# Substitutions in a nanobody designed against PilZ

The target is the pilus assembly protein PilZ from Halomonadaceae.

Target sequence: MTGDSMRDTSEKRDFIRMHVDTVIELFEDGSDQRMEGRCVDLSATGMAVEMERELAEGQRVHTSLPSNNPDFPPFETVSSVLRSEPIEGGRWRVGLRIEEVKR

Starting nanobody, numbered sequentially along the chain: QVQLVESGGGLVQAGGSLRLSCAASGFTGRILAMHWYRQAPGKEREWVAAIDVILDSTHYADSVKGRFTISRDNAKNTVYLQMNSLKPEDTAVYYCNVLLVTSRGLLEDYWGQGTQVTVSS

Predicted structure:
């Protein structure tokens, strides 16, 4: 590993991404309205979701990434919104910090 | 404790093939994804291939697509990288990485120590 421990921690987080491109379901904490996005990046500390609206920084959200493998349950989290950045086509890239993986 | 044991590296002539293995053990919980990365001397570590266990899908970097095949054996928690039509630019240390959910609901990743692949012209 490199000699810069602070940068190593940040760069390690970037290196350990799950290369995904799949539909993910979300809902804001306290809402019964389900939203759909496309999970484009998943790592030990967070995920990135492309979707049709922004979410407020700090908003608690529930996510469900469906399983295509019958031996494994859906990957479900409680996460918090780190940022929402506009991208082309009127869509948003929402960065989430994973707080807990549900059982 | 979690252990990742990589094997299958070595010296091979250009156009040849190698099969890398990475066996994961010593953990509780479930594996979400298994990856191969590589690092050539003087270069940054780069992603090579992945198996997304939840999605039951495989993914490849453009530089290896069509030549490398990632696969796994569920019963053994082992990931493989079949490397065909090897080129000198594939020379690198190859690392496996496992992303898993612990029994306590924490998301963690682990790295192997690497296995050297050298492709001579």
């Amino acid at each position: 590993m490199t000699g810069d421990s602070m940068r190593d921690t940040s760069e390690k987080r970037d290196f350990i991404r799950m290369h995904v491109d799949t539909v993910i379901e979300l809902f804001e904490d306290g809402s019964d309205q389900r939203m759909e996005g496309r999970c484009v990046d998943l790592s030990a500390t967070g995920m990135a979701v492309e979707m049709e609206r922004e979410l407020a920084e700090g908003q608690r959200v529930h996510t469900s990434l469906p399983s295509n493998n019958p031996d494994f349950p859906p990957f479900e989290t409680v996460s918090s919104v780190l940022r929402s950045e506009p991208i082309e086509g009127g869509r948003w890239r929402v960065g989430l910090r994973i707080e807990e993986v549900k059982r | 404790q979690v252990q990742l044991v990589e094997s299958g590296g070595g010296l091979v002539q250009a156009g040849g093939s190698l099969r890398l293995s990475c066996a994961a053990s010593g953990f509780t919980g479930r594996i979400l994804a298994m990856h191969w990365y590589r690092q050539a001397p003087g270069k940054e570590r780069e992603w090579v291939a992945a198996i997304d266990v939840i999605l039951d899908s495989t993914h490849y970097a453009d530089s290896v697509k069509g030549r490398f095949t990632i696969s796994r054996d569920n019963a053994k928690n082992t990931v493989y990288l079949q490397m065909n039509s090897l080129k000198p630019e594939d020379t690198a240390v190859y690392y496996c990485n496992v992303l898993l959910v612990t029994s306590r609901g924490l998301l963690e990743d682990y790295w192997g120590q690497g296995t050297q692949v050298t492709v001579s012209s």

All structures and binding effects described here come from computation rather than experiment.

## Round 1

The starting nanobody, the current lead, receives p.Ile54Thr in CDR2 and p.Asp109Phe in CDR3. It has no reliable pose, so neither original residue has assignable contacts. Predicted binding is reduced, and both substitutions are dropped. The variant's pose is also uncertain, leaving the loss unexplained.

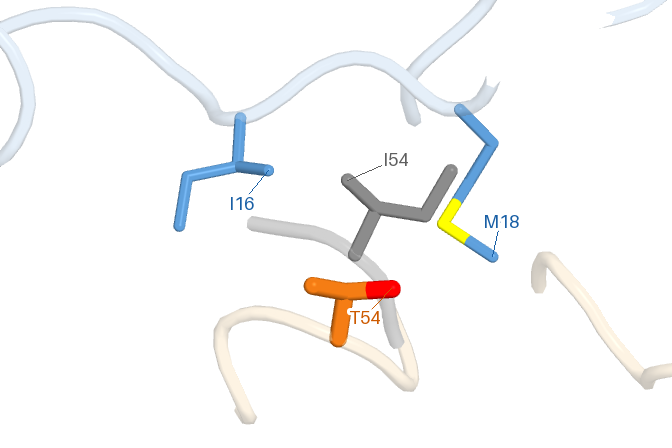
p.Ile54Thr near target Ile16 and Met18, with the old binder overlaid on the new pose (old side chain gray, new orange, target blue). Throughout, dashed lines are the polar contacts of just the one model drawn; a bond that most other predictions lack is treated as absent in the text.

## Round 2

Next come p.Ala33Leu in CDR1 and p.Asp52Gln in CDR2, where the original contacts are likewise unknown. The pair is predicted to be roughly neutral and is not kept. Added bulk and the removal of a charge yield no dependable pose.

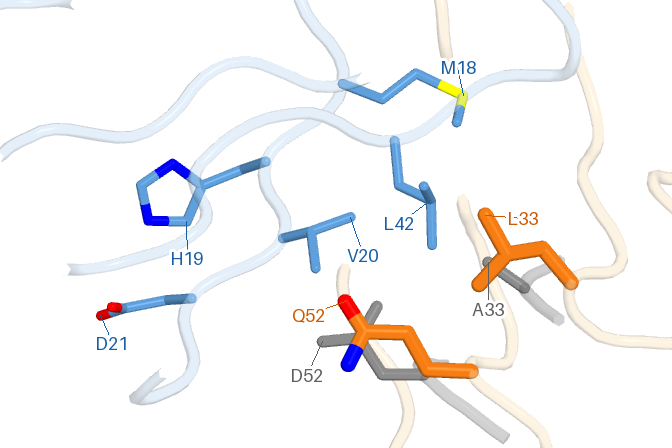
p.Asp52Gln and p.Ala33Leu with target Met18, His19, Val20 and Leu42.

## Round 3

In CDR2, p.Leu55Thr and p.Asp56Ser put small hydroxyl-bearing side chains at positions with no established partners. The variant is less likely to bind, by the model, and the current lead stays. Without a trustworthy complex, neither substitution can be singled out.

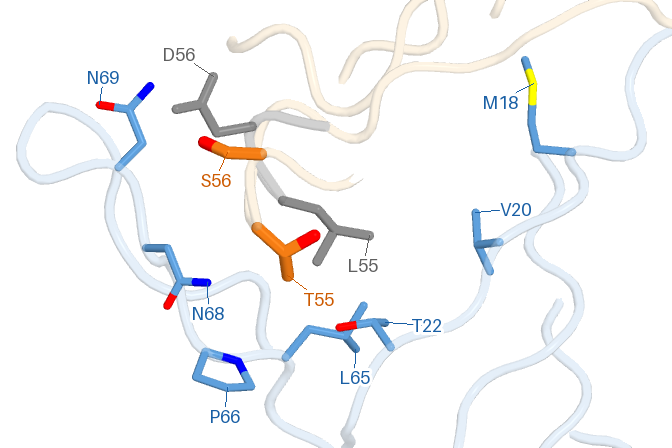
p.Leu55Thr and p.Asp56Ser near target Val20, Thr22, Asn68 and Asn69.

## Round 4

This round combines p.Leu55Ile in CDR2 with p.Val101Phe in CDR3, both at residues whose contacts are undefined. The combination is predicted to be deleterious and is discarded. Both positions stay hydrophobic, so shape may matter, but the pose remains too uncertain to tell.

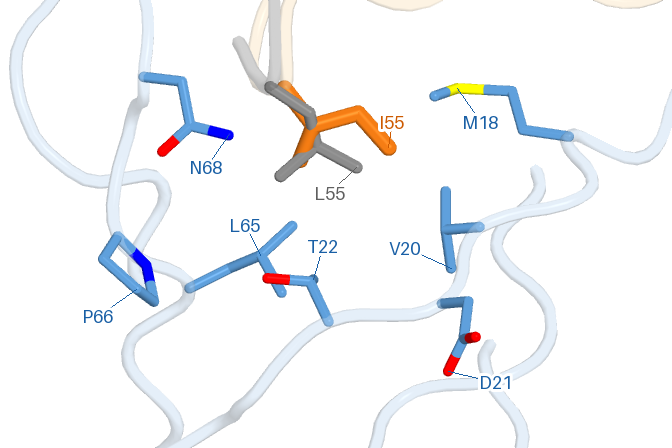
p.Leu55Ile near target Val20, Thr22 and Leu65.

## Round 5

The substitutions p.Leu55Gly and p.Ser57Gly remove CDR2 side chains that have no reliable placement against the target. Predicted binding is reduced, so the current lead stands. Glycine may make the loop too flexible, although no firm pose emerges to support that inference.

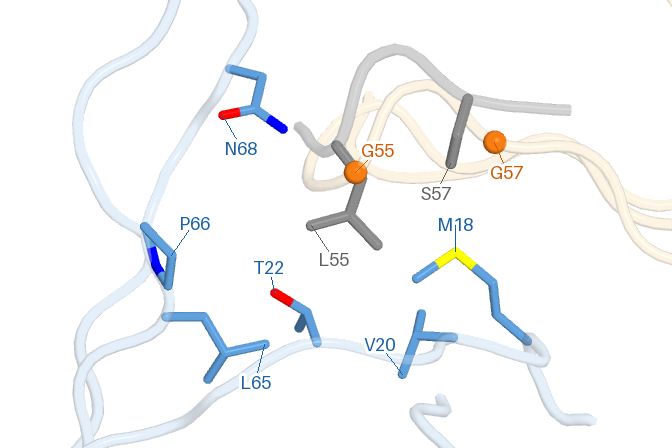
p.Leu55Gly and p.Ser57Gly near target Val20, Thr22 and Pro66.

## Round 6

CDR1 receives p.Arg30Tyr and CDR3 receives p.Asp109Glu, again with the old contacts undefined. Predicted binding is improved, and this variant becomes the current lead.

A confident pose now appears. Binder Tyr30 lies against target Phe72 and Pro73, while binder Glu109 rests on target Ile16. An aromatic ring plausibly suits the nonpolar loop residues, and glutamate reaches farther than aspartate, but this round cannot divide the credit.

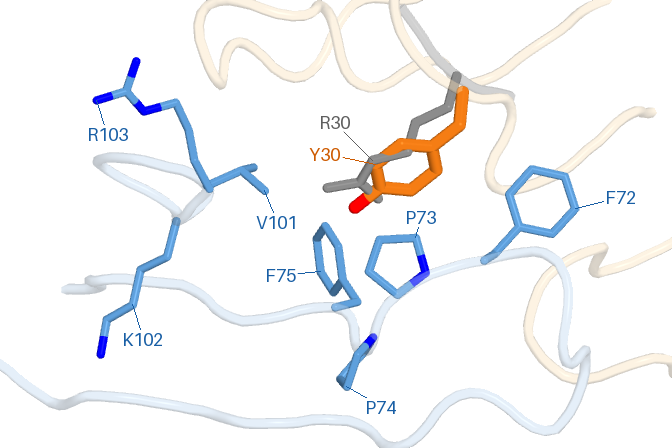
p.Arg30Tyr with target Phe72, Pro73 and Arg103.

## Round 7

In CDR1, p.Leu32Phe enlarges a residue that sits against target Phe75. By the model, the variant is less likely to bind, and Leu32 is retained.

The ring touches target Met18 and Leu42 as well as Phe75. However, binder Ile54 leaves target Phe75, binder Leu99 leaves target Ser43, and binder His59 loses its hydrogen bond to the target His19 backbone. The extra bulk probably displaces neighboring contacts.

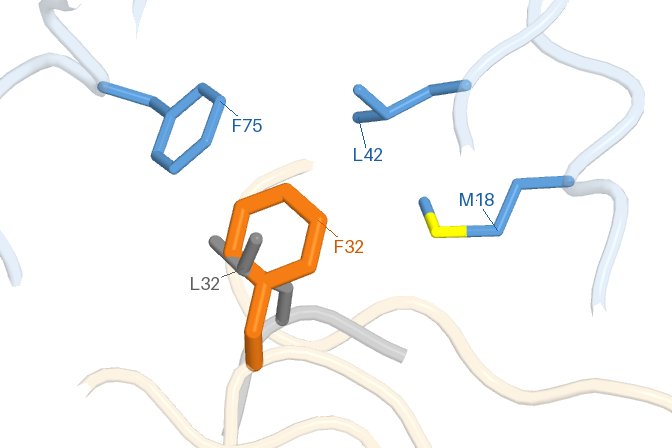
p.Leu32Phe among target Met18, Leu42 and Phe75.

## Round 8

Here p.Asp52Asn in CDR2 accompanies p.Gly105Arg in CDR3. Binder Asp52 touches target Met18, and binder Gly105 forms a backbone-to-backbone hydrogen bond with target Val101. The pair is predicted to be beneficial, and both are carried forward.

Asn52 still touches target Met18, now without a charge. Arg105 keeps the backbone bond, lies along target Glu100, Val101 and Lys102, and hydrogen-bonds to the Lys102 backbone. Binder Glu109 gains target Phe15 and a hydrogen bond to the Ile16 backbone. These gains seem to outweigh the loss of target His19 by binder Trp47 and His59, and of target Phe75 by binder Ile54. Either substitution could be responsible.

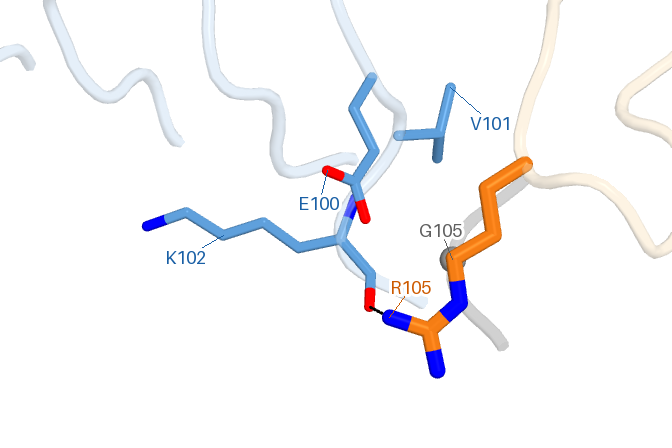
p.Gly105Arg beside target Glu100, Val101 and Lys102.

## Round 9

Both p.Leu107Phe and p.Glu109Gln fall in CDR3. Binder Leu107 contacts target Ala44 and Phe75, while binder Glu109 touches target Phe15 and Ile16 and hydrogen-bonds to the latter's backbone. Predicted binding is sharply reduced, and neither is adopted.

The pose becomes unreliable. The ring may be too large for its site, or the neutral amide may replace the carboxylate poorly; the two effects cannot be separated.

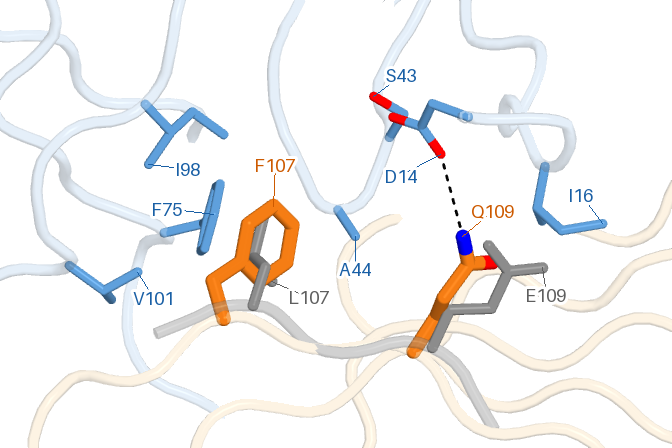
p.Leu107Phe and p.Glu109Gln near target Ile16, Ala44 and Phe75.

## Round 10

The next pair is p.Leu55Pro in CDR2 and p.Leu99Gly in CDR3. Binder Leu55 rests on target Val20 and Thr22, its backbone hydrogen-bonding to target Asn68, and binder Leu99 touches target Ser43 and Ala44. The model finds this variant far less likely to bind, so both leucines stay.

No dependable pose survives. Proline constrains the backbone and lacks an amide hydrogen, while glycine removes packing surface, and either could contribute.

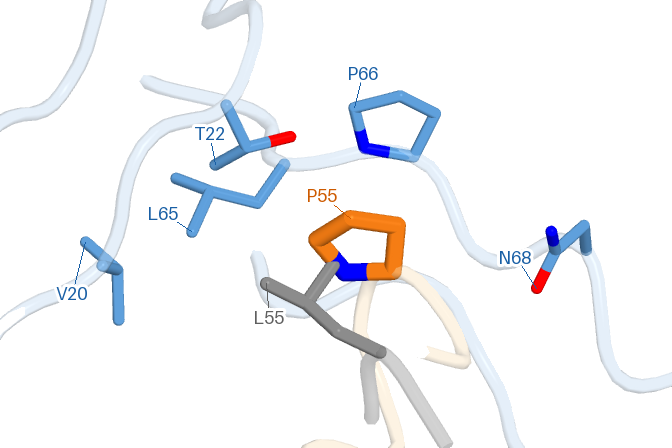
p.Leu55Pro near target Val20, Thr22 and Asn68.

## Round 11

In CDR1, p.Ile31Phe replaces a residue that only grazes target Phe72. Predicted binding is improved, giving a new current lead.

Phe31 also just brushes target Phe72, so direct contact does not explain the gain. The effect may pass through CDR2, where Asn52 gains a hydrogen bond to the target His19 backbone and Ile54 regains target Phe75. Meanwhile, binder Ile54 loses target Ser67 and its backbone bond with Asn69, and binder Leu55 loses its bond to target Asn68.

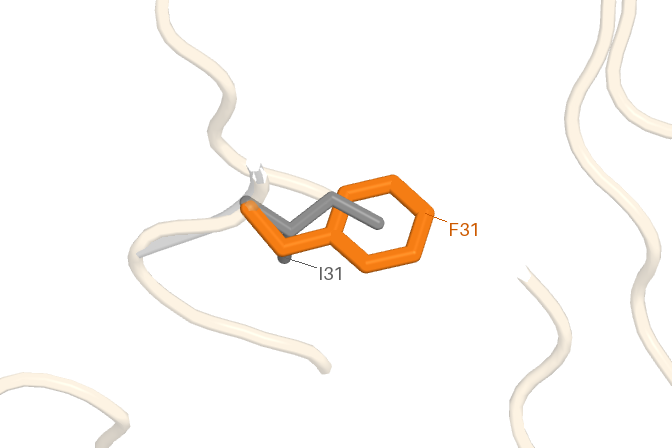
p.Ile31Phe, with no target residue close enough to be drawn.

## Round 12

With p.Asp56Leu, a hydrophobic side chain replaces a CDR2 aspartate lying against target Asn69. The substitution is predicted to be deleterious, and Asp56 remains.

Leu56 touches target Asn68 and Asn69, and the CDR2 contacts lost in round 11 return. Yet binder Ile54 and Leu107 both leave target Phe75. Leucine may be a poor partner for the polar asparagines, and packing on Phe75 may be worth more than the recovered bonds.

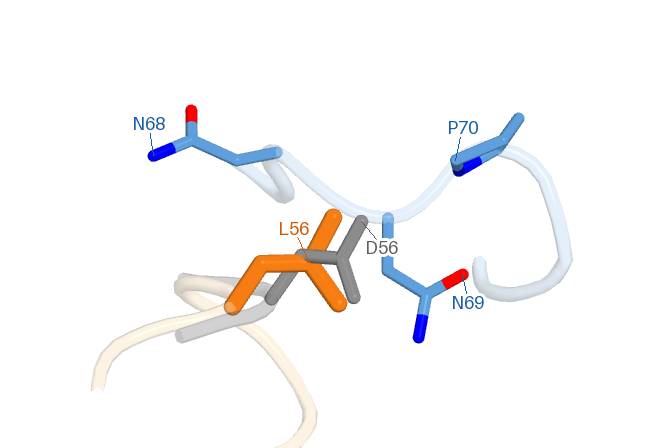
p.Asp56Leu beside target Asn68, Asn69 and Pro70.

## Round 13

The neighboring substitution p.Ser57Leu alters a CDR2 residue with no persistent target contact. Predicted binding is essentially unchanged, and the current lead is kept. Leucine finds no steady partner either, consistent with a position outside the interface.

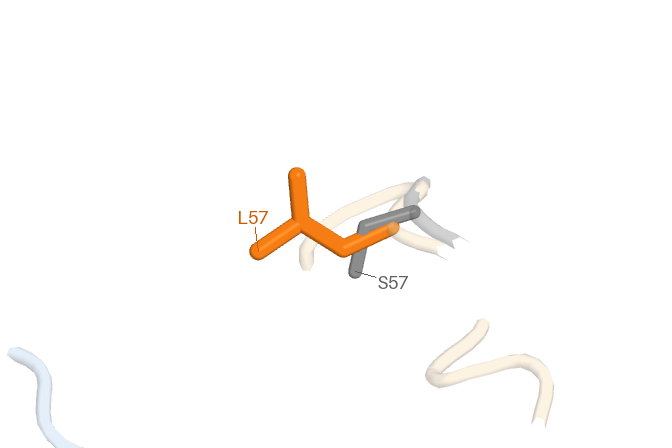
p.Ser57Leu, with no target residue within drawing range.

## Round 14

In CDR3, p.Glu109Asp shortens the side chain that touches target Phe15 and Ile16 and hydrogen-bonds to the Ile16 backbone. The variant is less likely to bind, by the model, and is set aside.

Asp109 only skims target Ile16 and Ala44, and the hydrogen bond is gone. Since the charge is the same, the likely cause is insufficient reach.

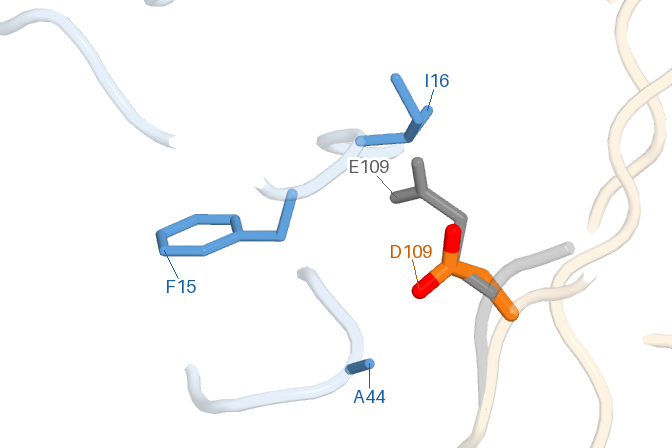
p.Glu109Asp with target Phe15, Ile16 and Ala44.

## Round 15

The substitution p.Leu107Ile moves the branch point of a CDR3 side chain that contacts target Ala44 and Phe75. It is predicted to be beneficial and joins the current lead.

Ile107 keeps those partners and adds target Leu42, Ser43 and Ile98. Binder Leu99 shifts from target Ser43 and Ala44 to Met18. With side-chain volume unchanged, isoleucine's shape apparently fits this largely hydrophobic patch better.

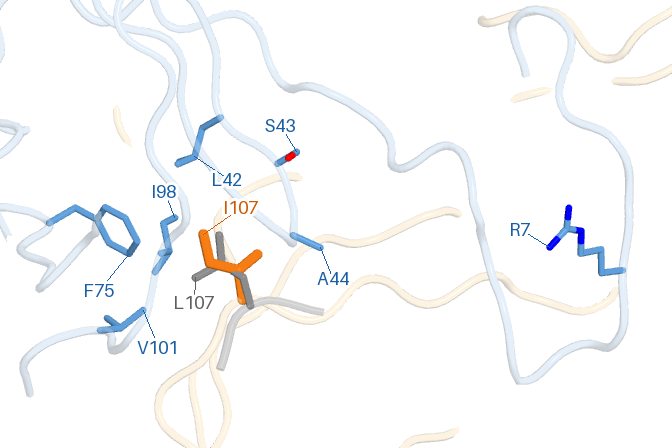
p.Leu107Ile among target Leu42, Ser43, Ala44, Phe75 and Ile98.

## Round 16

CDR1 receives p.Leu32Phe on the current lead, in which Leu32 touches both Phe72 and Phe75 of the target. Predicted binding is greatly reduced, and leucine stays.

The ring contacts target Met18, Leu42 and Phe75 but not Phe72. Binder Asn52 and Glu109 lose their hydrogen bonds to the target backbone, and binder Leu99 leaves target Met18. New contacts from binder Leu55 and Asp56 to target Asn68, and from binder Ile107 to target Val101, do not appear to compensate. As in round 7, crowding is the probable cause.

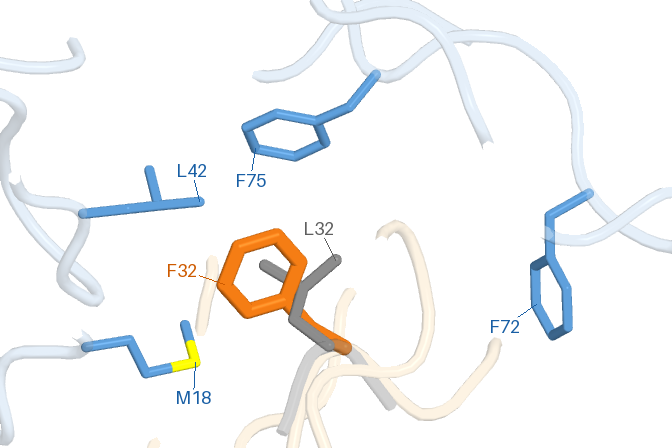
p.Leu32Phe with target Met18, Leu42, Phe72 and Phe75.

## Round 17

In CDR1, p.Tyr30Ala removes a ring that lies against target Phe72 and Arg103. The model predicts a deleterious effect, so Tyr30 is retained.

Alanine scarcely reaches target Phe72 and misses Arg103, although binder Ile107 picks up target Val101. Made alone, this substitution suggests that the tyrosine's broad surface contributes in its own right.

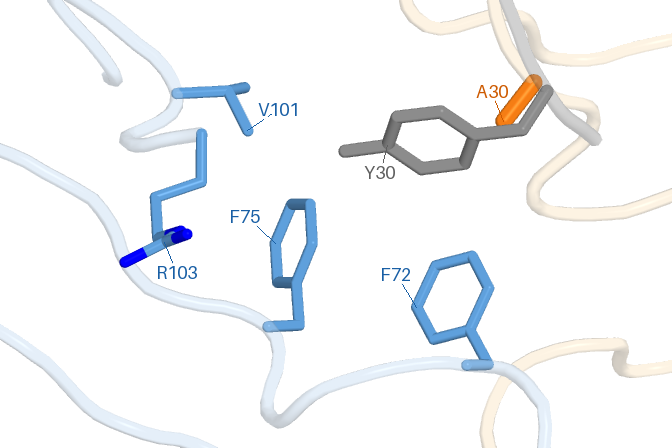
p.Tyr30Ala near target Phe72 and Arg103.

## Round 18

CDR3 receives p.Glu109Asp, this time with Ile107 present. Binder Glu109 still touches target Phe15 and Ile16 and bonds to the Ile16 backbone. The variant is much less likely to bind, by the model, and the current lead holds.

Aspartate again makes only glancing contact with target Ile16 and Ala44. Binder Leu99 gains target Ala44 and binder Ile107 gains target Val101, but neither seems to replace the lost hydrogen bond and packing.

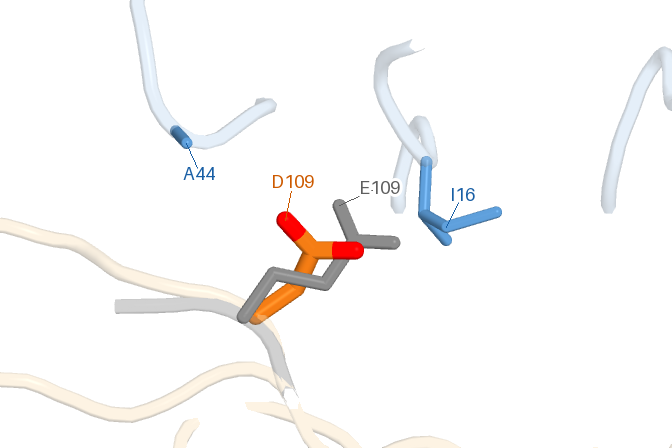
p.Glu109Asp near target Ile16 and Ala44, with the old binder overlaid on the new pose.

## The resulting design

The best design is the one from round 15, carrying p.Arg30Tyr, p.Ile31Phe, p.Asp52Asn, p.Gly105Arg, p.Leu107Ile and p.Asp109Glu. Its modelled interface is confident, and its predicted binding is greatly improved over the start.

Final sequence: QVQLVESGGGLVQAGGSLRLSCAASGFTGYFLAMHWYRQAPGKEREWVAAINVILDSTHYADSVKGRFTISRDNAKNTVYLQMNSLKPEDTAVYYCNVLLVTSRRLIEEYWGQGTQVTVSS

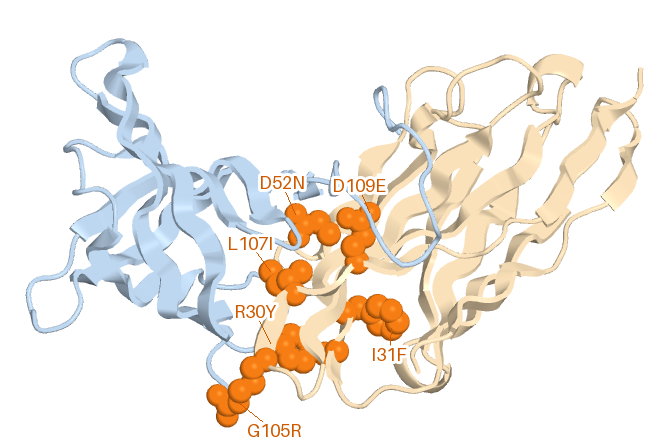
The final complex, with the target pale blue, the binder pale orange and side chains that differ from the start as orange spheres.

## What PilZ wants from a binder

The predictions favor well-fitted hydrophobic packing around target Met18, Phe72 and Phe75. On the binder, this means an aromatic tyrosine at 30, leucine at 32 and isoleucine at 107, supported by Ile54, Leu55 and Leu99, which are only varied in pairs. Phenylalanine is favored at 31, apparently indirectly.

Polar contacts complete the modelled interface. Binder Glu109 has the length to reach the target Ile16 backbone, and CDR2 hydrogen-bonds to the target's Ser67–Asn69 loop. Binder Asn52 bonds to the target His19 backbone, while binder Arg105 forms a salt bridge with target Glu100 and a backbone bond with Val101; these two substitutions are supported only as a pair.

The predictions disfavor phenylalanine at binder position 32, alanine at 30, leucine at 56 and aspartate at 109, and strongly disfavor the combinations Phe107 with Gln109 and Pro55 with Gly99. They favor added contact mainly where it preserves the packing on target Phe75 and the hydrogen bond to target Ile16.